Nanobody substitutions against a ketosteroid isomerase-like protein

The target is a ketosteroid isomerase-like protein from Amycolatopsis.

Target sequence: MTANLEIDLENPDLTADPEIQNEVFMRAFNSGDGNIFNRLYREDAISNLSGGPLRGEERKQFIVDFIAKKPHLKSTVRSAWVAGDVSLVIVDFDLEVETEPGKRVTLHGSCTDVMRRGDDGKWAMVIDRPIADDMPQA

Starting nanobody, numbered sequentially along the chain: QVQLQESGGGLVQAGGSLRLSCAASGSTISEYVVGWYRQAPGKQREFVAISKRRGTKYAGSVKGRFTISRDNAKNTVYLQMNSLEPEDTAVYYCNVGTFVGPYWGQGTQVTVSA

Predicted complex (target, then binder):
């Protein structure tokens, strides 16, 4: 049970535990502050949230702009593997997102997340790749 | 970010056929949900066809006449439209469903004359 887990979003650690990683991810995502969410990612991370790979400042700015629209995420761990300092986790998600001004839709899908343990012992996102199950309703 | 460009629209007589193409760039679309929608003058945009990772879905008014397909090597989605009717006249849009919602193309006009 991770519902009462104390999480430090100023200095986050996704850890190797997929349930803790999922909770940290959801809290940072649902904070509505993309600067907080960006802290989960390594500097060299690749994000596919936009539908294609983004890196560096373009990735960071995309995340700030998207999270500012206050999307809402629920996710559950489907599968997880850890090999040394690398982990791969598959989550099933439900996302409420604004697609046009004044219109919010819910979409369902899965995301493959890759995390890496850094020299400081903390785990951070390296690659994310969400895929929706169906077309979001307009 | 994914960008989409439709082509293949035009004027065709009733009973004729057209093949629409939607070329994608900025991402490989092979595992994403892709679709075709259309908008006739004075009407809301309506669903035509969707290709999911597994399976397809069609609007009742086009089932049996239209076929959505993909060419993953060309990163392209097609809509084969057969037995066209004047009521099929519309601007046709392709889209790709991503985590942040659908991305839309610019549209291609299809006009079916009696």
């Amino acid at each position: 049970m991770t519902a009462n887990l104390e999480i430090d979003l100023e200095n986050p650690d996704l850890t190797a535990d997929p349930e803790i990683q999922n909770e940290v991810f959801m809290r940072a995502f649902n904070s509505g502050d993309g600067n907080i969410f960006n802290r989960l990612y390594r500097e060299d991370a690749i994000s596919n949230l936009s539908g294609g790979p983004l890196r560096g400042e373009e990735r960071k700015q995309f995340i700030v702009d998207f999270i500012a629209k206050k999307p809402h995420l629920k996710s559950t761990v489907r599968s997880a593997w850890v090999a040394g300092d690398v982990s791969l986790v598959i989550v099933d998600f439900d996302l409420e997102v604004e697609t046009e001004p004044g219109k919010r839709v819910t979409l369902h899908g899965s995301c493959t997340d890759v995390m890496r343990r850094g020299d400081d012992g903390k785990w951070a996102m390296v690659i994310d790749r969400p895929i929706a199950d169906d077309m979001p309703q307009a | 970010q994914v960008q989409l460009q439709e082509s293949g629209g035009g004027l065709v007589q009733a009973g004729g056929s057209l093949r629409l193409s939607c070329a994608a760039s900025g991402s490989t679309i092979s595992e994403y949900v892709v679709g075709w929608y259309r908008q006739a003058p004075g009407k809301q945009r309506e669903f035509v066809a969707i290709s999911k990772r597994r399976g397809t879905k069609y609007a009742g008014s086009v089932k049996g006449r239209f076929t959505i397909s993909r060419d993953n090597a060309k990163n392209t989605v097609y809509l084969q439209m057969n037995s066209l009717e004047p009521e099929d006249t519309a601007v046709y849009y392709c889209n790709v469903g991503t985590f942040v919602g659908p991305y839309w193309g610019q549209g291609t006009q299809v006009t079916v004359s009696a």

Every structure and outcome here is a computed prediction, and none comes from an assay.

Carrying Gly35→Arg/Phe99→Tyr in trial 1, the modelled complex appears far less stable than with the parent sequence, here the starting nanobody. No reliable pose emerges. The parent's Phe99, in CDR3, occupies a hydrophobic pocket formed by target Phe29, Leu49, Phe66, Phe93, Leu95 and Pro130, while Gly35 grazes target Met135. A buried hydroxyl or a bulky, charged arginine could each be responsible.

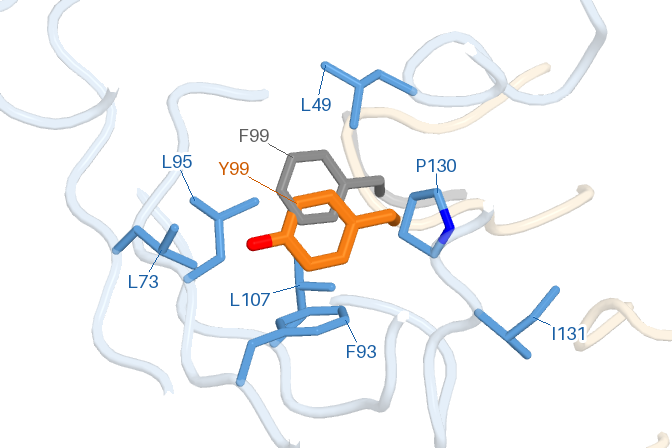
Phe99→Tyr laid onto the parent's pose near target Leu49, Phe93, Leu95 and Pro130, with the old side chain gray, the new one orange and target residues blue. Each close-up shows one of several predicted models, with close polar atoms joined by dashes; the text goes by what most predictions agree on, which may be fewer bonds.

In trial 2, the binder bearing Lys52→Glu is predicted to underperform the parent sequence by a wide margin. Lys52, in CDR2, packs against target Asp134 and forms a salt bridge with it, whereas glutamate only skims target Asp133, Asp134 and Met135. Losing the bridge and placing a negative charge beside the aspartates probably explains the drop.

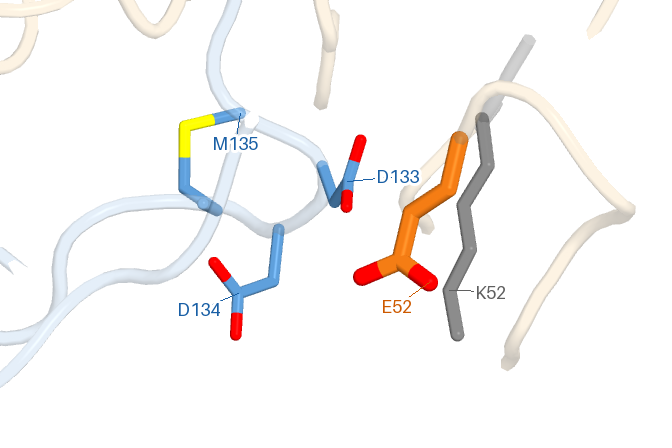
Lys52→Glu beside target Asp133, Asp134 and Met135.

Trial 3, Ser27→Asn/Gly35→Phe/Asn95→Met/Val100→Ile, gives a large predicted loss in affinity. In the parent, Ser27 hydrogen-bonds to the backbone of target Gly51, Asn95 rests on target Met135, and Val100 lies against target Ser50, Phe62 and Phe66. Every replacement is larger, so crowding is plausible, but the variant cannot be placed with confidence and no substitution can be singled out.

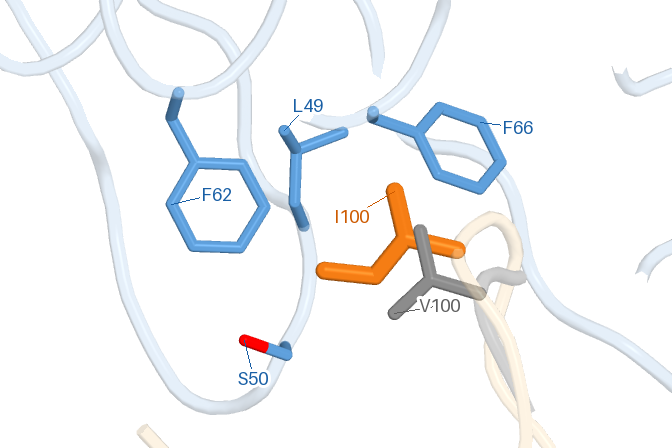
Val100→Ile with target Leu49, Ser50, Phe62 and Phe66.

Following Val33→Pro/Gly97→Ala/Thr98→Ile/Tyr103→Pro in trial 4, the target is expected to be bound better than by the parent sequence. In CDR1, Pro33 contacts target Ala132 and Asp134, where valine met Asp134 and Met135. In CDR3, Ala97 settles on target Met135, which glycine hardly reached, and Ile98 covers target Ser50 as well as Gly51. Pro103 gives up the tyrosine's packing and hydrogen bond with target Ser50, but binder Val100 gains a backbone-to-backbone hydrogen bond with target Leu49. Added nonpolar contact and stiffer loops may both help, though the credit belongs to the set. This variant becomes the parent.

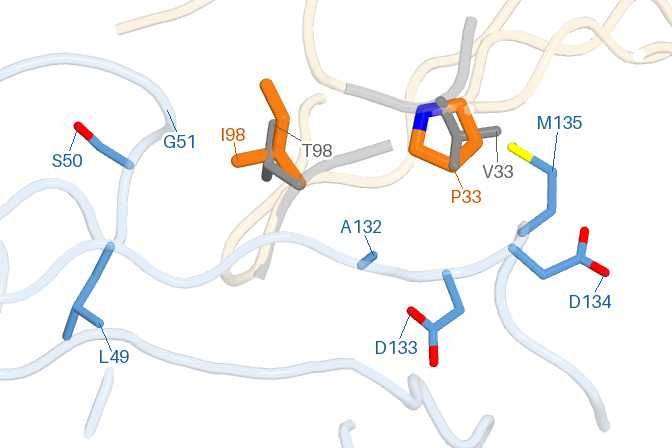
Val33→Pro and Thr98→Ile with target Ser50, Gly51, Ala132 and Asp134.

With Ala97→Leu/Ile98→Thr in trial 5, the predicted complex looks much less stable than the parent's and has no dependable pose. Ala97 had fitted against target Met135, and Ile98 against target Ser50 and Gly51. Since threonine at 98 allowed a pose in the starting design, an oversized Leu97 is the likelier cause, although it is not tested alone.

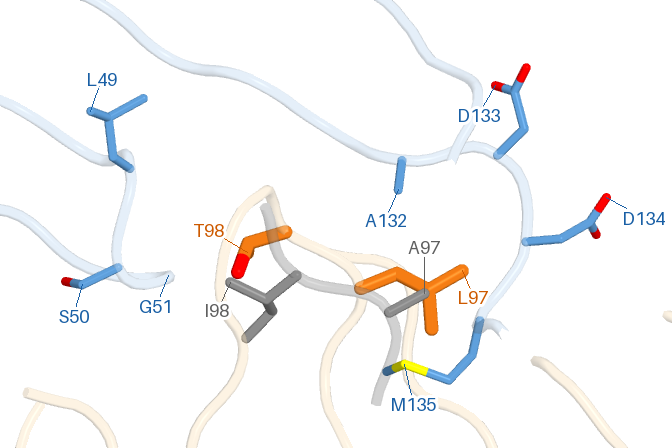
Ala97→Leu and Ile98→Thr near target Ser50, Gly51 and Met135.

The binder bearing Ser27→Phe/Pro33→Gln/Phe99→Leu/Val100→Asp, in trial 6, is computed to fall far short of the parent sequence. Its position on the target is uncertain. The substitutions remove a hydroxyl that bonded to the backbone of target Gly51 and Gly52, the proline against target Ala132 and Asp134, and the aromatic ring in the pocket. They also put a charge where valine met target Phe62 and Phe66. Any of these could be costly.

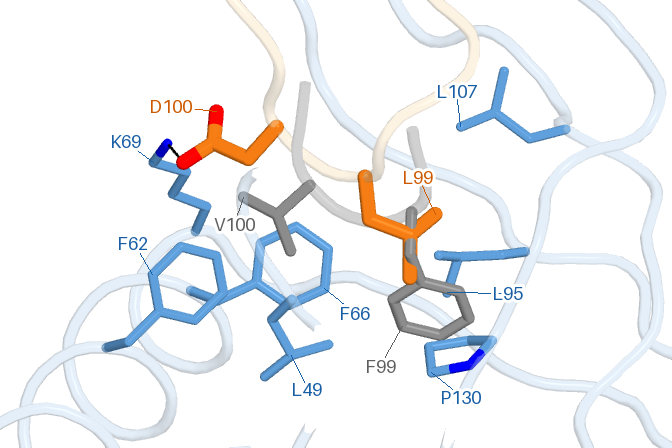
Phe99→Leu and Val100→Asp among target Leu49, Phe62, Phe66, Leu95 and Pro130.

Trial 7, Ile50→Val, brings a predicted gain in affinity. This CDR2 position touches target Met135 both before and after, so the contacts do not explain the difference. Perhaps the shorter side chain leaves the methionine more room. Val50 joins the parent sequence.

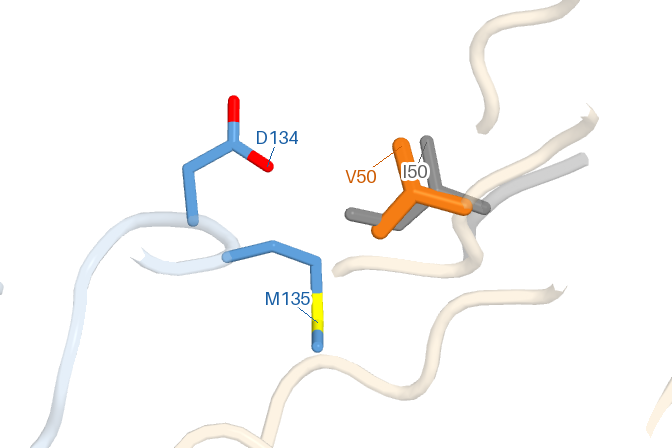
Ile50→Val beside target Asp134 and Met135.

After Val100→Pro in trial 8, the target is predicted to be bound less well than by the parent sequence. Proline keeps contact with target Phe62 and Phe66 and packs against Leu49 and Ser50, but it has no amide hydrogen, and the backbone bond to Leu49 disappears. Neighboring binder Phe99 gains a backbone bond to target Ser50 while losing touch with target Phe29 and Phe93. The ring apparently sits less well in its pocket.

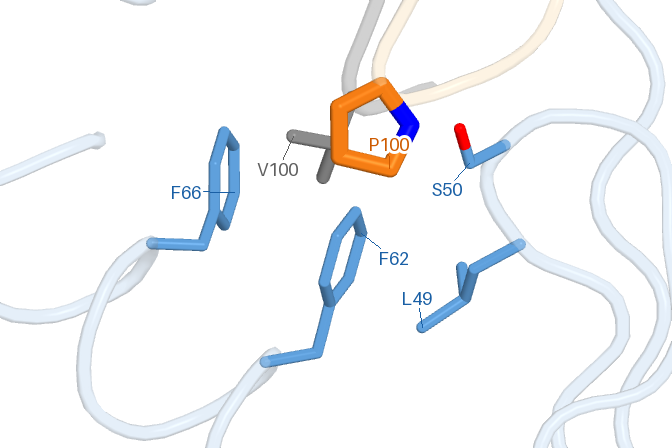
Val100→Pro with target Leu49, Ser50, Phe62 and Phe66.

Carrying Val50→Phe in trial 9, the complex appears less stable in the model than the parent's. Phenylalanine still lies against target Met135, binder Pro33 adds contacts with target Asp133 and Met135, and binder Arg53 gains a salt bridge to Asp133. These additions do not account for a loss. With valine also preferred to isoleucine, the simplest inference is that space here is limited.

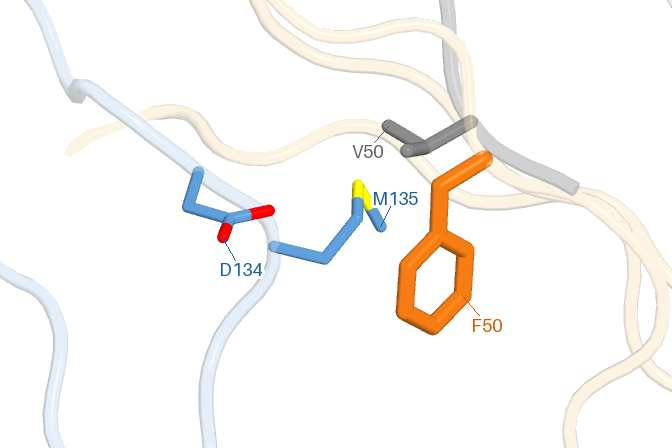
Val50→Phe beside target Asp134 and Met135.

In trial 10, the binder bearing Tyr32→Glu is predicted to perform much worse than the parent sequence. Tyr32, in CDR1, packs against target Gly51 and Ile131 and hydrogen-bonds to the Gly51 backbone. Glutamate makes only glancing contact with Gly51, and binder Ile98 loses that residue too. The aromatic ring seems to span a gap between target segments that a shorter, charged side chain cannot.

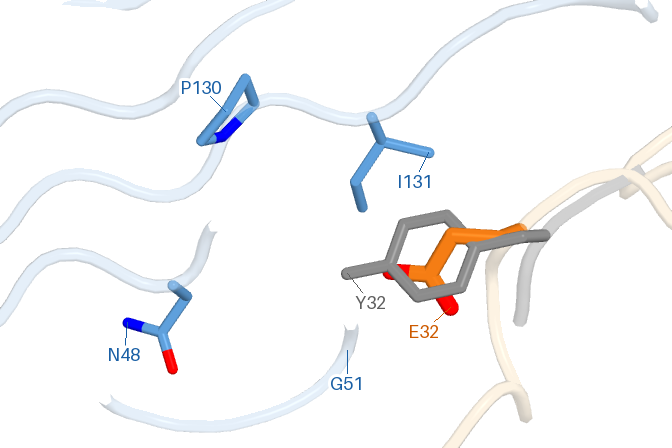
Tyr32→Glu near target Asn48, Gly51, Pro130 and Ile131.

For Ser27→Asn/Val100→Ser, in trial 11, the prediction is a gain in affinity. Asn27 rests against target Gly51 and Gly52, which serine by now only brushes. Ser100 keeps valine's backbone bond to target Leu49 and its contacts with target Phe62 and Phe66, and adds a hydrogen bond to the Leu49 backbone, presumably through its hydroxyl. The gain comes despite binder Arg45 and Arg53 approaching like charges on target Lys103 and Arg129, respectively. Either substitution may be responsible, and both enter the parent sequence.

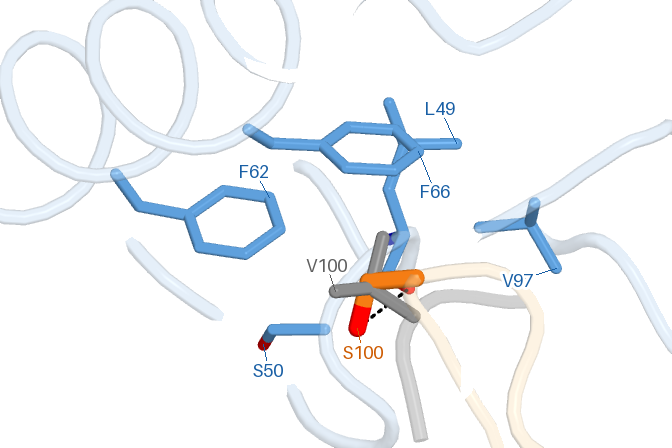
Val100→Ser with target Leu49, Ser50, Phe62 and Phe66.

Following Val50→Ile/Ile98→Thr/Ser100→Val/Pro102→Glu in trial 12, the target is expected to be bound far more weakly than by the parent sequence. Ile50 still meets target Met135, but Thr98 loses target Ser50 and Val100 makes no hydrogen bond to target Leu49. The parent's Pro102, in CDR3, packs against target Thr99, Val105, Leu107 and Pro136, with a backbone hydrogen bond to Thr99; glutamate retains only Pro136. Undoing earlier substitutions and putting a charge on this largely nonpolar patch may both contribute.

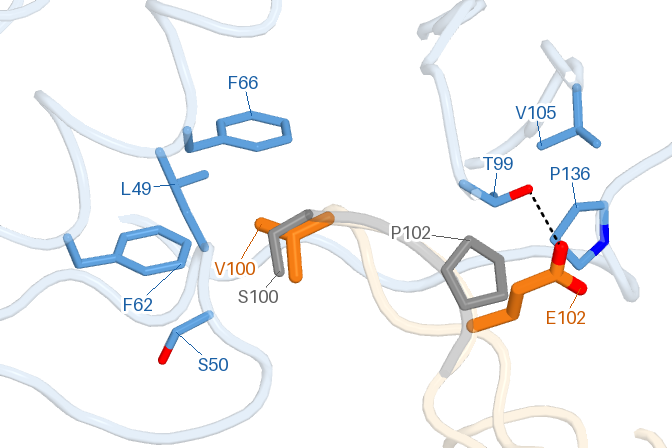
Ser100→Val and Pro102→Glu with target Leu49, Phe62, Phe66, Thr99, Val105 and Pro136.

With Tyr32→Lys/Val50→Trp/Ile98→Leu/Ser100→Gln in trial 13, the modelled complex looks far less stable than the parent's. No convincing pose is found, so new contacts cannot be read. Removing the tyrosine from target Gly51 and Ile131 and putting a large ring beside target Met135 both echo earlier losses. The effects of Leu98 and Gln100 cannot be separated from those.

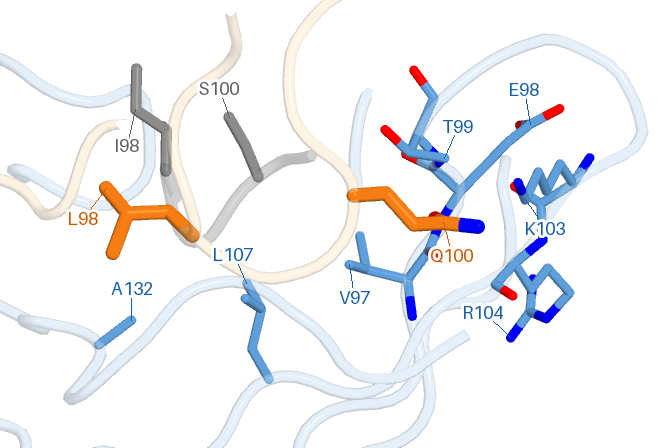
Ser100→Gln and Ile98→Leu laid onto the parent's pose, with target Val97, Thr99, Leu107 and Ala132.

The binder bearing Tyr32→Gln/Val50→Ile/Ile98→Val/Pro102→Leu, in trial 14, is computed to underperform the parent sequence. Gln32 loses the bond to target Gly51 and scarcely reaches target Ile131 and Ala132. Val98 lets go of target Ser50, Leu102 keeps only its packing with target Thr99 and Pro136, and Ile50 stays on target Met135. The binder's framework Arg45 also loses a salt bridge to target Glu100. The like-charge pairings disappear, but this apparently does not make up for the thinner packing.

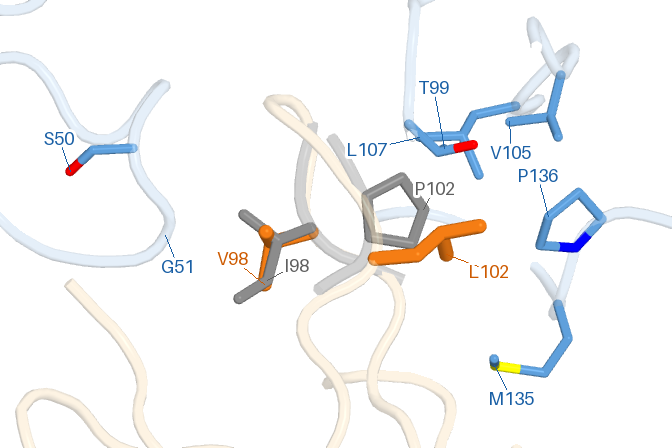
Pro102→Leu and Ile98→Val with target Ser50, Gly51, Thr99, Val105, Leu107 and Pro136.

Trial 15, Thr28→Gln/Tyr32→Ser/Lys52→Arg/Arg53→Tyr, produces a large loss in predicted affinity. Position 28 remains marginal, Arg52 preserves the salt bridge to target Asp134, and Tyr53 removes a positive charge near target Arg129 without making lasting contacts. Ser32 loses the tyrosine's hold on target Gly51 and Ile131, and binder Phe99 shifts from target Phe29 toward Leu107, Ile131 and Ala132. Given trial 10, the missing tyrosine is the leading suspect.

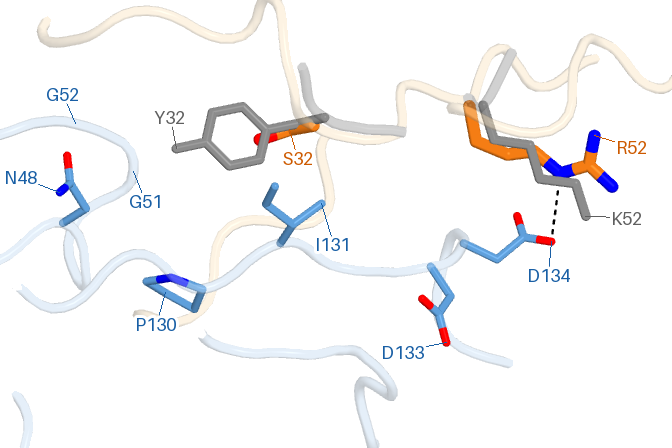
Tyr32→Ser and Lys52→Arg near target Gly51, Ile131, Asp133 and Asp134.

After Pro33→Thr in trial 16, the target is predicted to be bound much less well than by the parent sequence. Threonine keeps target Asp134 and Met135 but loses Ala132. Binder Lys52 no longer packs against Asp134, although binder Tyr37 gains a hydrogen bond to the backbone of target Pro136. These changes are modest for so large a drop, which suggests that proline also holds CDR1 in a useful shape.

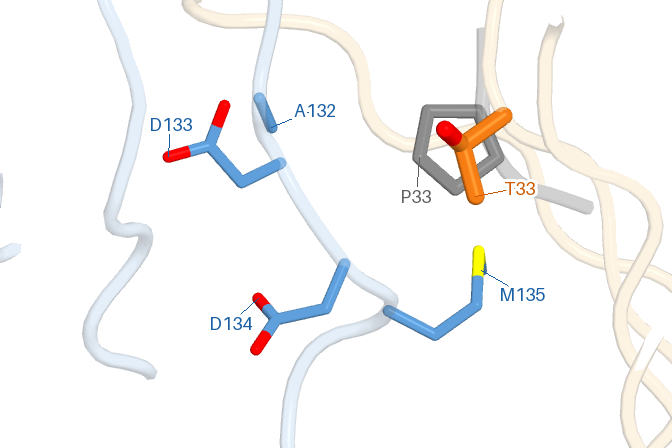
Pro33→Thr along target Ala132, Asp133, Asp134 and Met135.

Carrying Val96→Thr/Phe99→Asn in trial 17, the predicted complex appears far less stable than the parent's. Position 96 only grazes target Met135 either way, but Asn99 abandons the hydrophobic pocket and merely brushes target Ser50. The binder shifts on the target, losing the bonds from its Tyr32 to target Gly51 and from its Arg45 to target Glu100. The vacated pocket is the most likely cause.

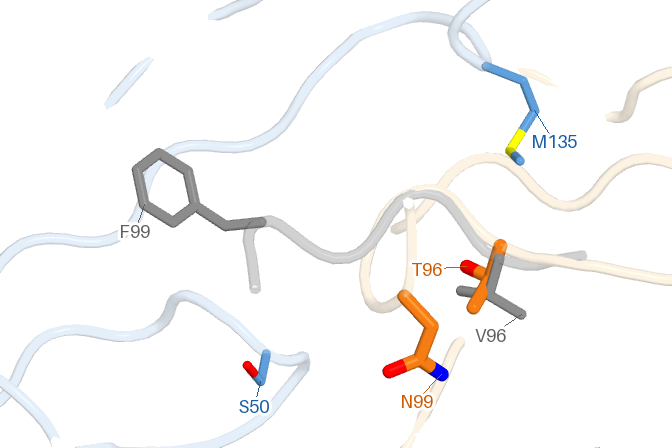
Phe99→Asn and Val96→Thr, with the parent laid onto the new pose, near target Ser50 and Met135.

The best design overall is the trial 11 variant, which carries Ser27→Asn/Val33→Pro/Ile50→Val/Gly97→Ala/Thr98→Ile/Val100→Ser/Tyr103→Pro. It has a confidently modelled interface and is predicted to bind far better than the starting nanobody.

Final sequence: QVQLQESGGGLVQAGGSLRLSCAASGNTISEYPVGWYRQAPGKQREFVAVSKRRGTKYAGSVKGRFTISRDNAKNTVYLQMNSLEPEDTAVYYCNVAIFSGPPWGQGTQVTVSA

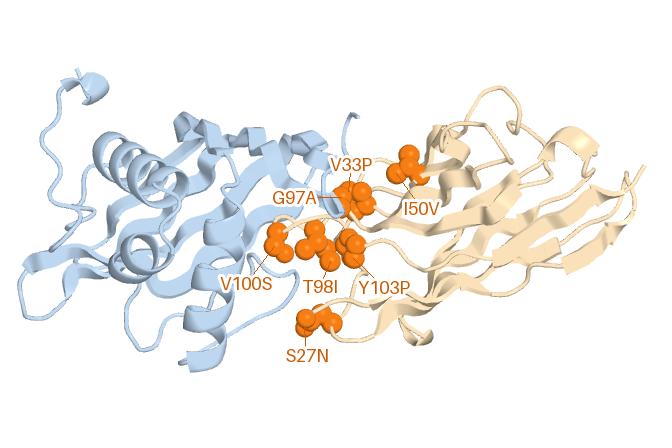
The whole final complex, with the target pale blue, the binder pale orange and side chains that differ from the start as orange spheres.

The predictions favor a binder with phenylalanine at 99, filling the pocket lined by target Phe29, Leu49, Phe66, Phe93, Leu95 and Pro130. Every variant replacing it fares much worse, though always with other substitutions present. Next to it, position 100 appears to want a small residue that can hydrogen-bond to the backbone of target Leu49, such as serine. Binder Tyr32 spans target Gly51 and Ile131, while Asn27 and Ile98, each adopted as part of a set, cover the target's Ser50 to Gly52 loop.

Along target Ala132 to Met135, the predictions favor proline at binder position 33, a positive charge at 52 facing Asp134, and compact side chains around Met135, such as Val50 and Ala97. Binder Pro102 appears to suit the patch around target Val105 and Leu107. The best design also retains salt bridges from its Glu31 to target Arg129 and from its Arg45 to target Glu100, neither tested directly.

The predictions argue most clearly against acidic residues at binder positions 32 and 52, threonine at 33, proline at 100 and a large ring at 50. On the weaker evidence of combined substitutions, they also discourage bulk at 35 and 97 and polar side chains in the Phe99 pocket.